# A helical minibinder on the surface of an SRPBCC family protein

The surface covered by the binder is largely helical. It runs from a loop with exposed backbone groups, across an apolar patch, to an edge rich in arginine. It belongs to the target, an SRPBCC family protein from the Terrabacteria group. Nothing here is measured experimentally; all structures and effects on binding are computational predictions.

Target sequence: MARVSYTVTTDVSPQVVWDALTEFGPRRAELWPDLSPSSFKVLERGETWARVREGTAGLGIWSIERYEWKEPVITATVEEANAAQTGGTWRMEVRPRNGGGSVLTINMDRRAKGIVGHLIHGLFQITNGRFLAGRTRRMLSNLRG

Starting binder sequence: NNEKKRVIRVAVVLLSQLAEEYEDVVEDAEDGDDDEEEVEEEMAAFMIAMFILAKLAIKLQKQ

The predicted pose of the binder on its target:
């Protein structure tokens, strides 16, 4: 099981960050460093929600997640996955940072499934969200460039 | 078997990603005014995670 919370700061404005977090076109896979373009597919979407398949090409890791959002919060819930149990969540909130830019608060509450799932989620927990914060900062750096 | 091979491949990819993040922590520590205690904790967490993954990958490869 992984239950972690972390924060990340950025010079990018809250609106630009928000637009990126709710981006479910092909650009999403260009922004997130660990999302495979060949494994990413939007299954259904509405104005404030999306069901997507996300995965890692060549590794056989996949999930189907339902994203729901109401600015400034977006939440993903696992509907089906081969490395995580149904019902696990990933929540992001974007707020203005004093002095400019944004603060992102991220909360994950997911349960592992299978050997690969326990490996991945165990590492999230061992690093106490630090690994995930770094991956999030890389995504944010792609917005600046 | 295929599951074993998949676990090894995942461990290797995770090791690469952890190494990227560890390099950032080391680089930040070299640059700066970061809290020494926080930096040490962060470096330790990454080193522990990488050590565990490396041991697992080696063990599985030898089976």
């Amino acid at each position: 099981m992984a239950r972690v919370s972390y924060t990340v700061t950025t010079d990018v404005s809250p609106q630009v960050v928000w637009d990126a977090l709710t981006e479910f076109g092909p650009r999403r896979a260009e922004l997130w460093p660990d999302l495979s373009p060949s494994s990413f597919k939007v299954l259904e979407r509405g104005e404030t929600w999306a069901r997507v398949r996300e995965g890692t090409a060549g590794l056989g890791i996949w999930s189907i997640e339902r994203y729901e959002w109401k600015e400034p919060v977006i939440t993903a819930t696992v509907e089906e996955a081969n490395a995580a149990q149904t019902g696990g969540t990933w929540r992001m909130e974007v707020r203005p940072r004093n002095g400019g830019g944004s603060v992102l608060t991220i909360n994950m509450d997911r349960r592992a499934k299978g050997i690969v799932g326990h490996l991945i989620h165990g590492l999230f927990q061992i690093t106490n969200g630090r690994f995930l914060a770094g991956r999030t900062r890389r995504m944010l750096s792609n917005l600046r460039g | 078997n295929n599951e074993k091979k998949r676990v090894i491949r995942v461990a290797v990819v995770l090791l690469s990603q952890l190494a990227e993040e560890y390099e950032d922590v080391v680089e930040d520590a070299e640059d700066g005014d970061d809290d020494e205690e926080e930096v040490e904790e962060e470096m330790a967490a990454f080193m522990i995670a990488m050590f565990i993954l490396a041991k697992l990958a080696i063990k599985l490869q030898k089976q």

On the target, the loop holds G58 and L59, the apolar patch includes V116, L119, I120, L123 and F131, and the edge carries R130, R135, R137 and R138. Helix 1 of the binder spans these regions, while helix 2 meets the target mainly around R130. Each variant is made from, and compared with, the working design, meaning the best design up to that point.

## Helix 1 and the apolar patch

L18S/V39A shrinks binder L18, which rests against target L123 and F131, and binder V39, which has no steady target contact. This variant is predicted to lose much of its affinity. No reliable bound arrangement emerges. Lost apolar packing, at the interface or within the binder, could be responsible, but the two changes cannot be separated.

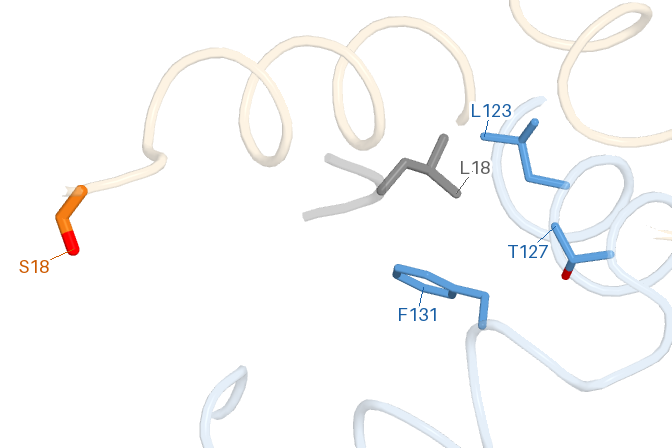
L18S overlaid on the earlier design's pose near target L123, T127 and F131, with the old side chain gray, the new one orange and target residues blue. In every panel, a dashed line is a polar contact in that particular model; the discussion ignores those that don't recur across predictions.

A11L enlarges a helix 1 alanine that makes no consistent contact with the target. Checked in silico, it looks like an upgrade, and it enters the working design. The leucine reaches target L119, probably burying more apolar surface, although binder R6 and L56 give up their packing against target L59 and L119, respectively.

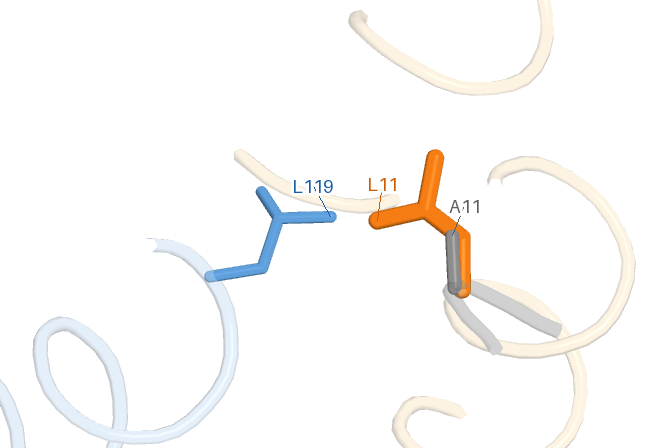
A11L beside target L119.

L14K/L56I alters binder L14, which lies against target L123, and binder L56, which grazes target L119. With both changes introduced, predicted affinity falls sharply. The binder can no longer be placed with confidence. A lysine charge buried in the apolar patch is the likelier cause, though it is not tested alone.

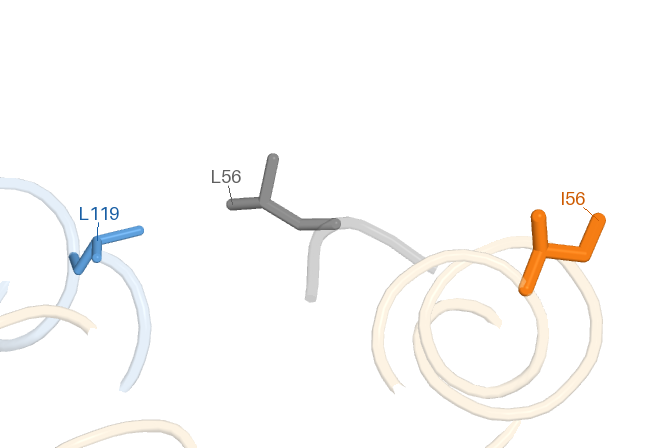
L56I overlaid on the earlier design's pose near target L119.

Q17E/L18F changes neighbours on helix 1: Q17 hydrogen-bonds to target D34 and touches F131 and R135, while binder L18 meets target L123 and F131. The variant loses predicted affinity. Binder E17 now sets a negative charge beside target D34, and F18 adds contact with target T127. Helix 2 gains contacts, but binder V10, L11 and L14 each lose packing. Charge repulsion and displacement by the larger ring are both plausible causes.

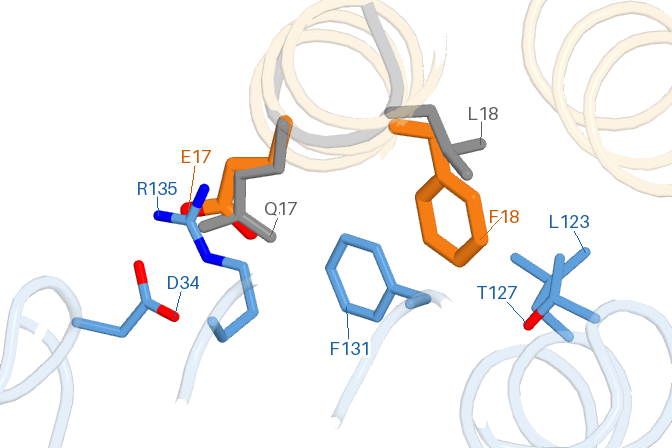
Q17E/L18F with target D34, L123, T127, F131 and R135.

R6W replaces a binder arginine that hydrogen-bonds to the backbone of target L59 and G60. In silico, the change looks like a wash, and it is not kept. Tryptophan retains a bond to L59 and leans on target V116, so new apolar contact may simply offset the lost bond to G60.

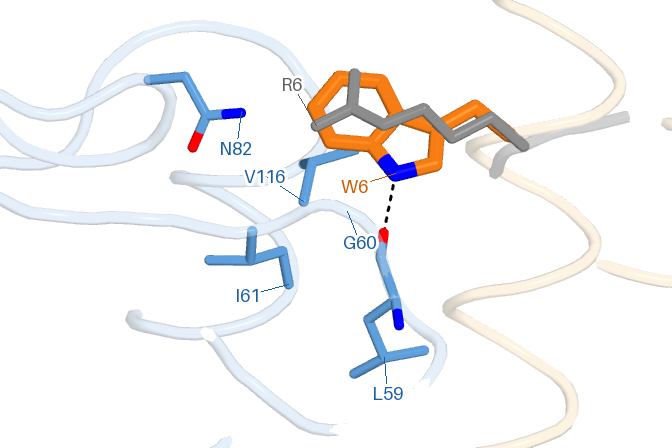
R6W among target L59, G60, I61, N82 and V116.

L18I/L56P changes the binder leucine facing target L123 and F131, along with the helix 2 leucine that skims target L119. With this pair introduced, modelled affinity drops steeply. No dependable complex is found. Proline, which lacks the amide hydrogen needed for helical bonding, may disrupt helix 2, although the branched isoleucine could also contribute.

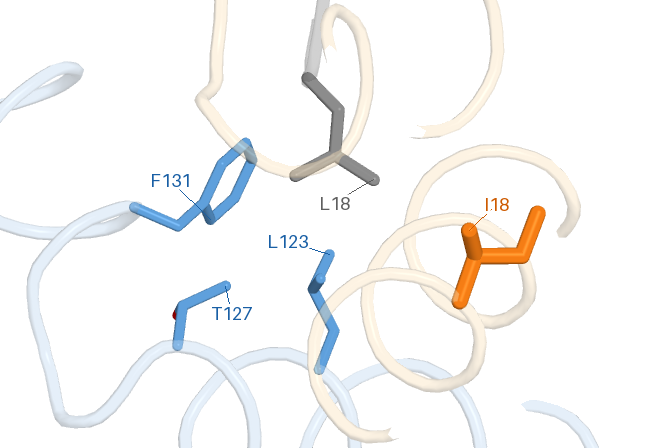
L18I overlaid on the earlier design's pose near target L123, T127 and F131.

## Helix 2 and the region around target R130

E41K/E42S removes two binder glutamates: E41 forms a salt bridge with target R130 in the working design, and E42 lies against the same arginine. The variant gains predicted affinity and becomes the working design. S42 hydrogen-bonds to R130, K41 only brushes it, and binder E38 takes over the salt bridge. This rearranged polar network may suit the arginine better, but neither change can be credited alone.

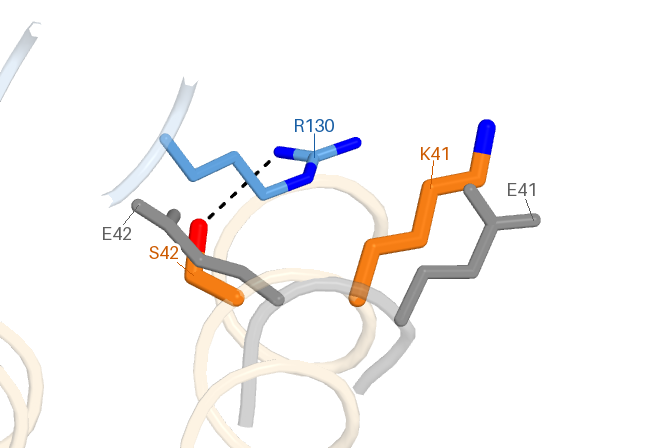
E41K/E42S beside target R130.

F46K/A49L replaces binder F46, seated against target T127, R130 and F131, and binder A49, in light contact with target L123, I126 and T127. By computation, this looks like a severe downgrade. The binder finds no convincing position. Lysine would exchange aromatic packing for a positive charge near R130, and leucine may crowd a tight space.

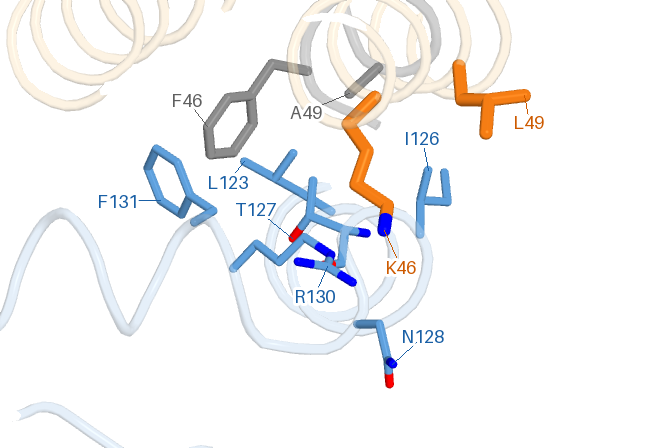
F46K/A49L overlaid on the earlier design's pose near target L123, I126, T127, R130 and F131.

S42D/F46W alters the same phenylalanine together with the binder serine bonded to target R130. With these changes, expected affinity falls a long way. The bound geometry is too uncertain to assign contacts. Tryptophan may be too large for the phenylalanine's site, or aspartate may disturb the network around R130.

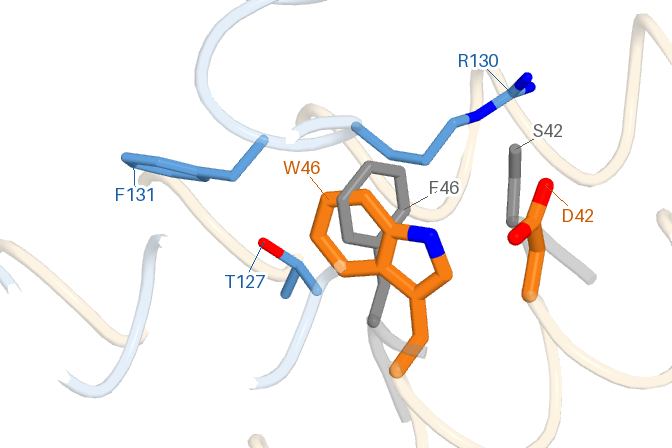
S42D/F46W with target T127, R130 and F131.

A44K/I48A changes binder A44, which has no persistent target contact, and I48, which just reaches target I126. The variant keeps about the same predicted affinity and is not carried forward. Neither new residue engages the target steadily, suggesting that these helix 2 positions are peripheral.

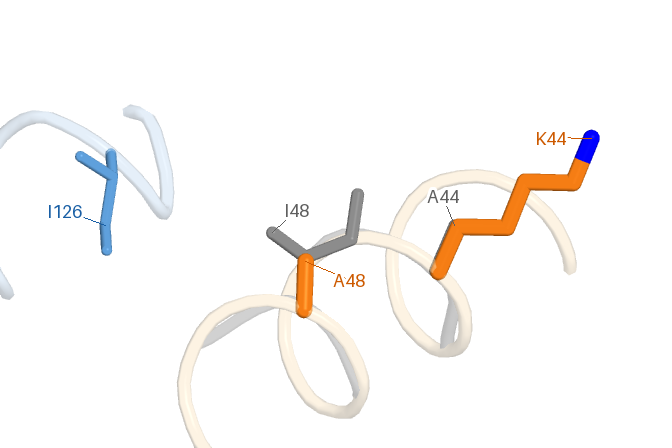
A44K/I48A near target I126.

## The surface around target L119 and L123

V10F enlarges a helix 1 valine that contacts target L59 and V116. Checked in silico, it looks like a downgrade. The ring additionally reaches target I61, L119 and I120, and other packing appears, but binder L11 loses target L119 and binder R6 loses its bond to target L59. The added bulk seems to displace useful interactions, so wider contact need not mean a better fit.

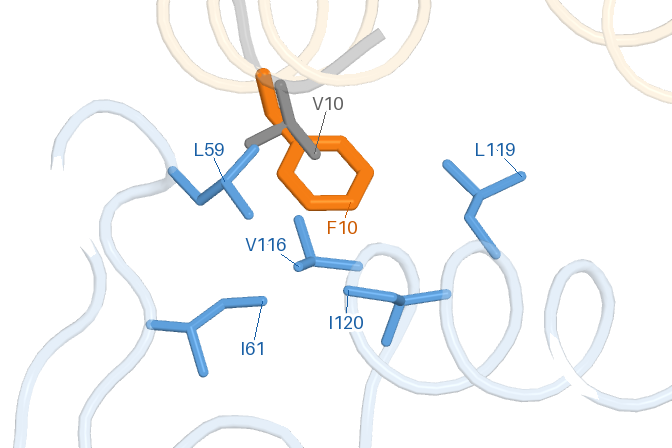
V10F among target L59, I61, V116, L119 and I120.

A49Q lengthens the helix 2 alanine that lightly meets target L123, I126 and T127. With glutamine introduced, computed affinity falls greatly. No trustworthy pose results. Because this change stands alone, position 49 is clearly sensitive, probably because a longer, polar side chain has little room against this mostly apolar surface.

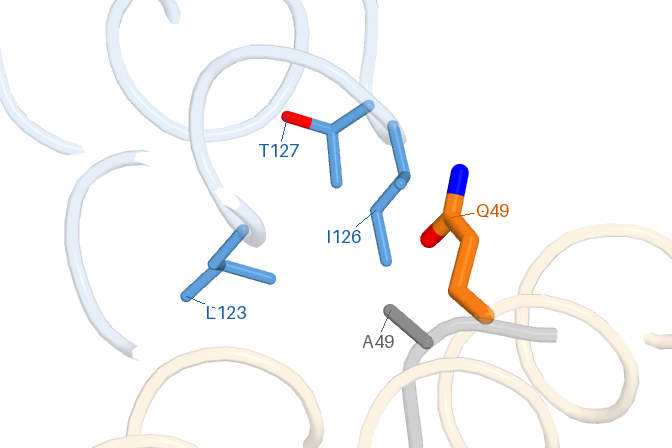
A49Q with target L123, I126 and T127.

L11Y replaces the binder leucine resting on target L119. The variant suffers a large loss of predicted affinity. Tyrosine still touches L119, so the contacts do not explain the result; its rigid ring or hydroxyl group may be poorly accommodated.

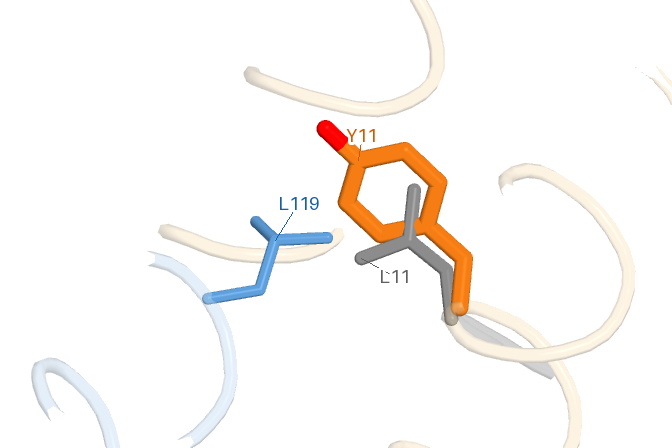
L11Y beside target L119.

## The arginine-rich edge

D28R reverses the charge of a helix 1 residue without a stable target contact. In silico, it looks like an upgrade, and it joins the working design. R28 lies against target R137 despite their like charges, while binder D24 loses its salt bridge to target R138 and binder R6 its bond to target L59. Arginines can stack on each other, which may help, but the contacts offer no clear explanation.

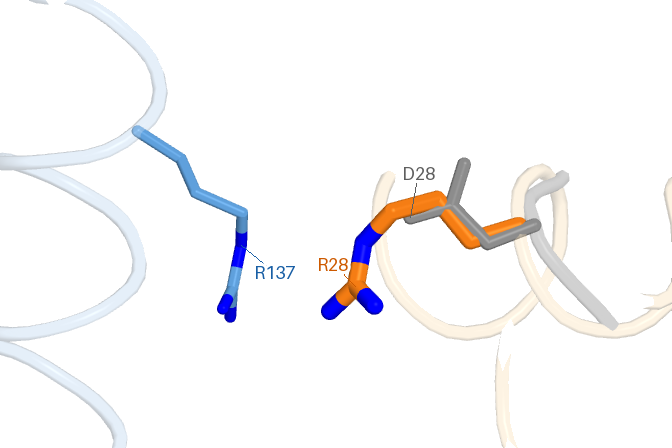
D28R beside target R137.

E21D shortens a binder glutamate that touches target F131, G134 and R135 and forms salt bridges with R135 and R138. With aspartate in place, predicted affinity falls. D21 keeps G134 and the bridge to R135 but loses F131 and R138, although binder E20 now pairs with R138. Since the charge is unchanged, reach appears to matter here.

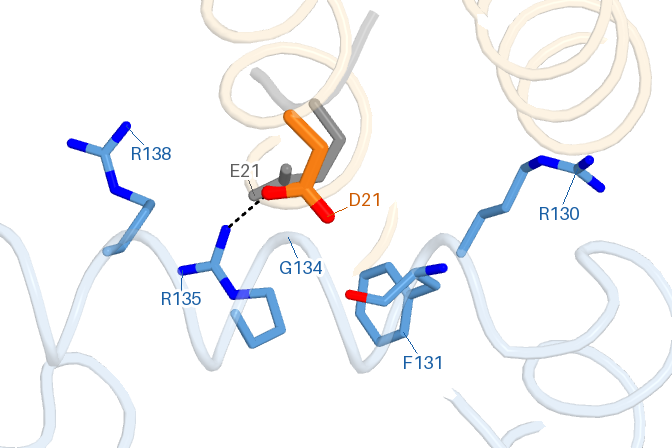
E21D with target R130, F131, G134, R135 and R138.

## The loop at target G58 and L59

V13I slightly extends a binder valine lying on target L59. Computationally, it looks like a wash, and valine stays. Isoleucine also touches target G58, and binder L14 gains contact with L59, but this extra packing at the rim apparently adds little.

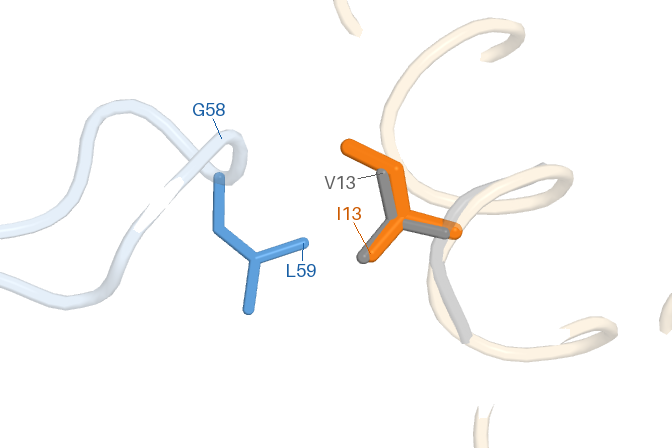
V13I beside target G58 and L59.

R9P/A49E replaces binder R9, hydrogen-bonded to the backbone of target G58, and binder A49, close to target L123, I126 and T127. With both introduced, modelled affinity falls drastically. No well-defined complex remains. Proline may distort helix 1, while glutamate at position 49 may fit as poorly as glutamine seems to.

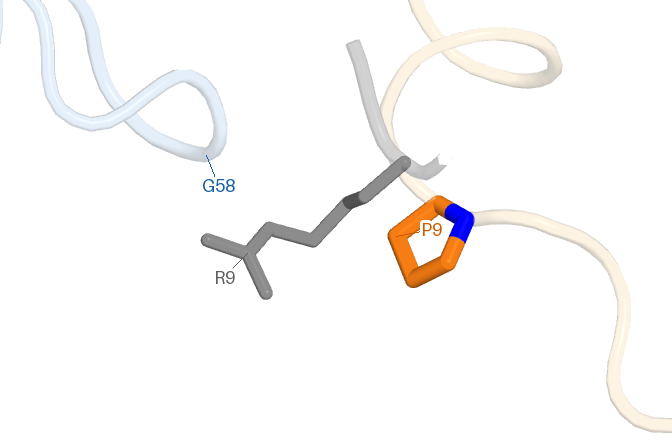
R9P overlaid on the earlier design's pose near target G58.

R6W recurs in the present working design, where the binder arginine bonds only to the backbone of target G60. The variant roughly keeps its predicted affinity and is not adopted. Tryptophan again bonds to the backbone of target L59 and contacts V116, apparently an even exchange.

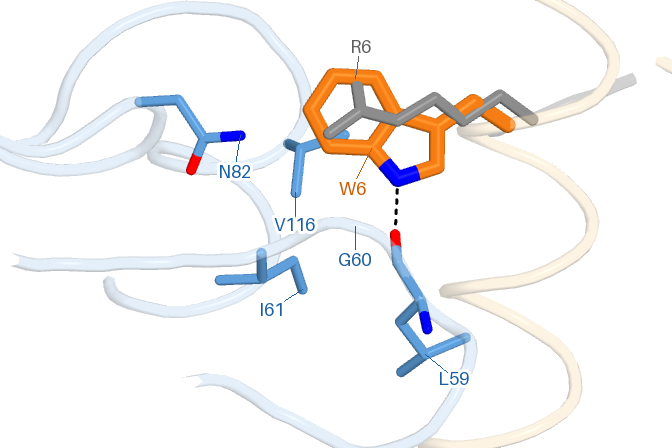
R6W with target L59, G60, I61, N82 and V116.

R6W/L18S pairs replacement of that arginine with a change to binder L18, still against target L123 and F131. Checked in silico, the pair looks like an upgrade and becomes the working design. W6 engages target L59 and V116 as before, S18 makes only faint contact, and binder L14 now reaches target L119 and I120. Binder K41 also loses its like-charge contact with target R130.

Because R6W alone is neutral, the gain seems to require serine, at least alongside tryptophan, perhaps by letting helix 1 settle differently. The earlier result for L18S/V39A therefore cannot mean that leucine is always needed; V39A or the different background may account for it.

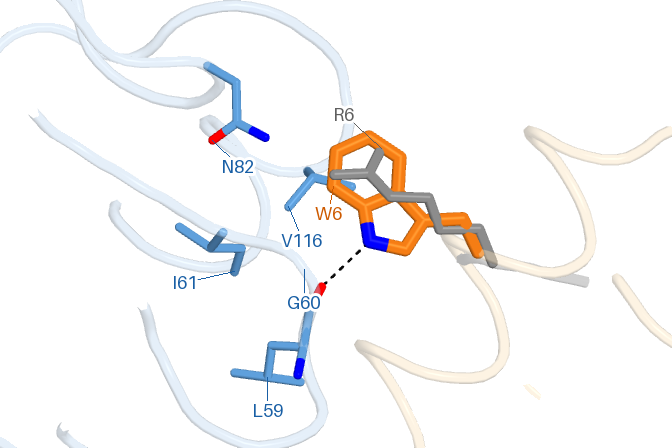
R6W near target L59, G60, I61, N82 and V116.

## The interface as a whole

The best design carries R6W/A11L/L18S/D28R/E41K/E42S. It is predicted to bind far better than the starting design, and its interface is modelled with confidence.

Final binder sequence: NNEKKWVIRVLVVLLSQSAEEYEDVVERAEDGDDDEEEVEKSMAAFMIAMFILAKLAIKLQKQ

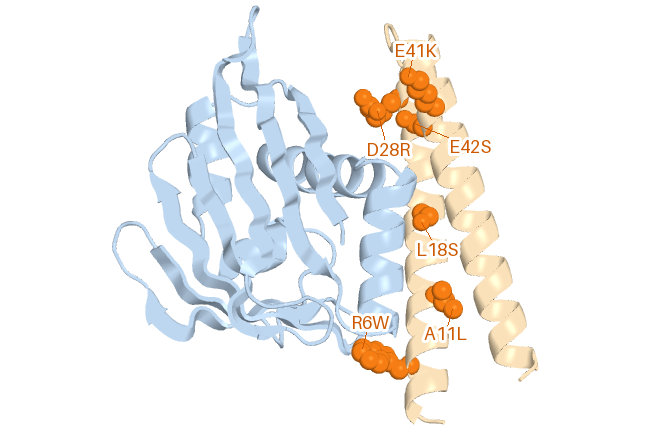
The whole final complex, with the target pale blue, the binder pale orange and side chains that differ from the start as orange spheres.

The predictions favor moderately sized aliphatic residues where helix 1 crosses the apolar patch: binder V10, L11 and L14, flanked by V7 and V13. On helix 2, they favor a small residue at position 49 and retention of F46, although the latter is changed only in combinations. At the target loop, binder R9 and either arginine or tryptophan at position 6 supply hydrogen bonds to the backbone.

Toward the charged edge, the favored binder keeps neutral Q17 beside target D34 and offers the acids E20, E21, D24 and E38 to the target's arginines, with glutamate's full length preferred at position 21. Binder S42, introduced with K41, bonds to target R130, and binder R28 is favored despite lying beside target R137. Position 18 depends on context and can be serine alongside W6.

The predictions argue against phenylalanine at position 10, tyrosine at 11 and longer side chains at 49. Less directly, since the evidence comes from paired changes, they also discourage lysine at 14 or 46, tryptophan at 46, an acid facing target D34, and proline within either helix.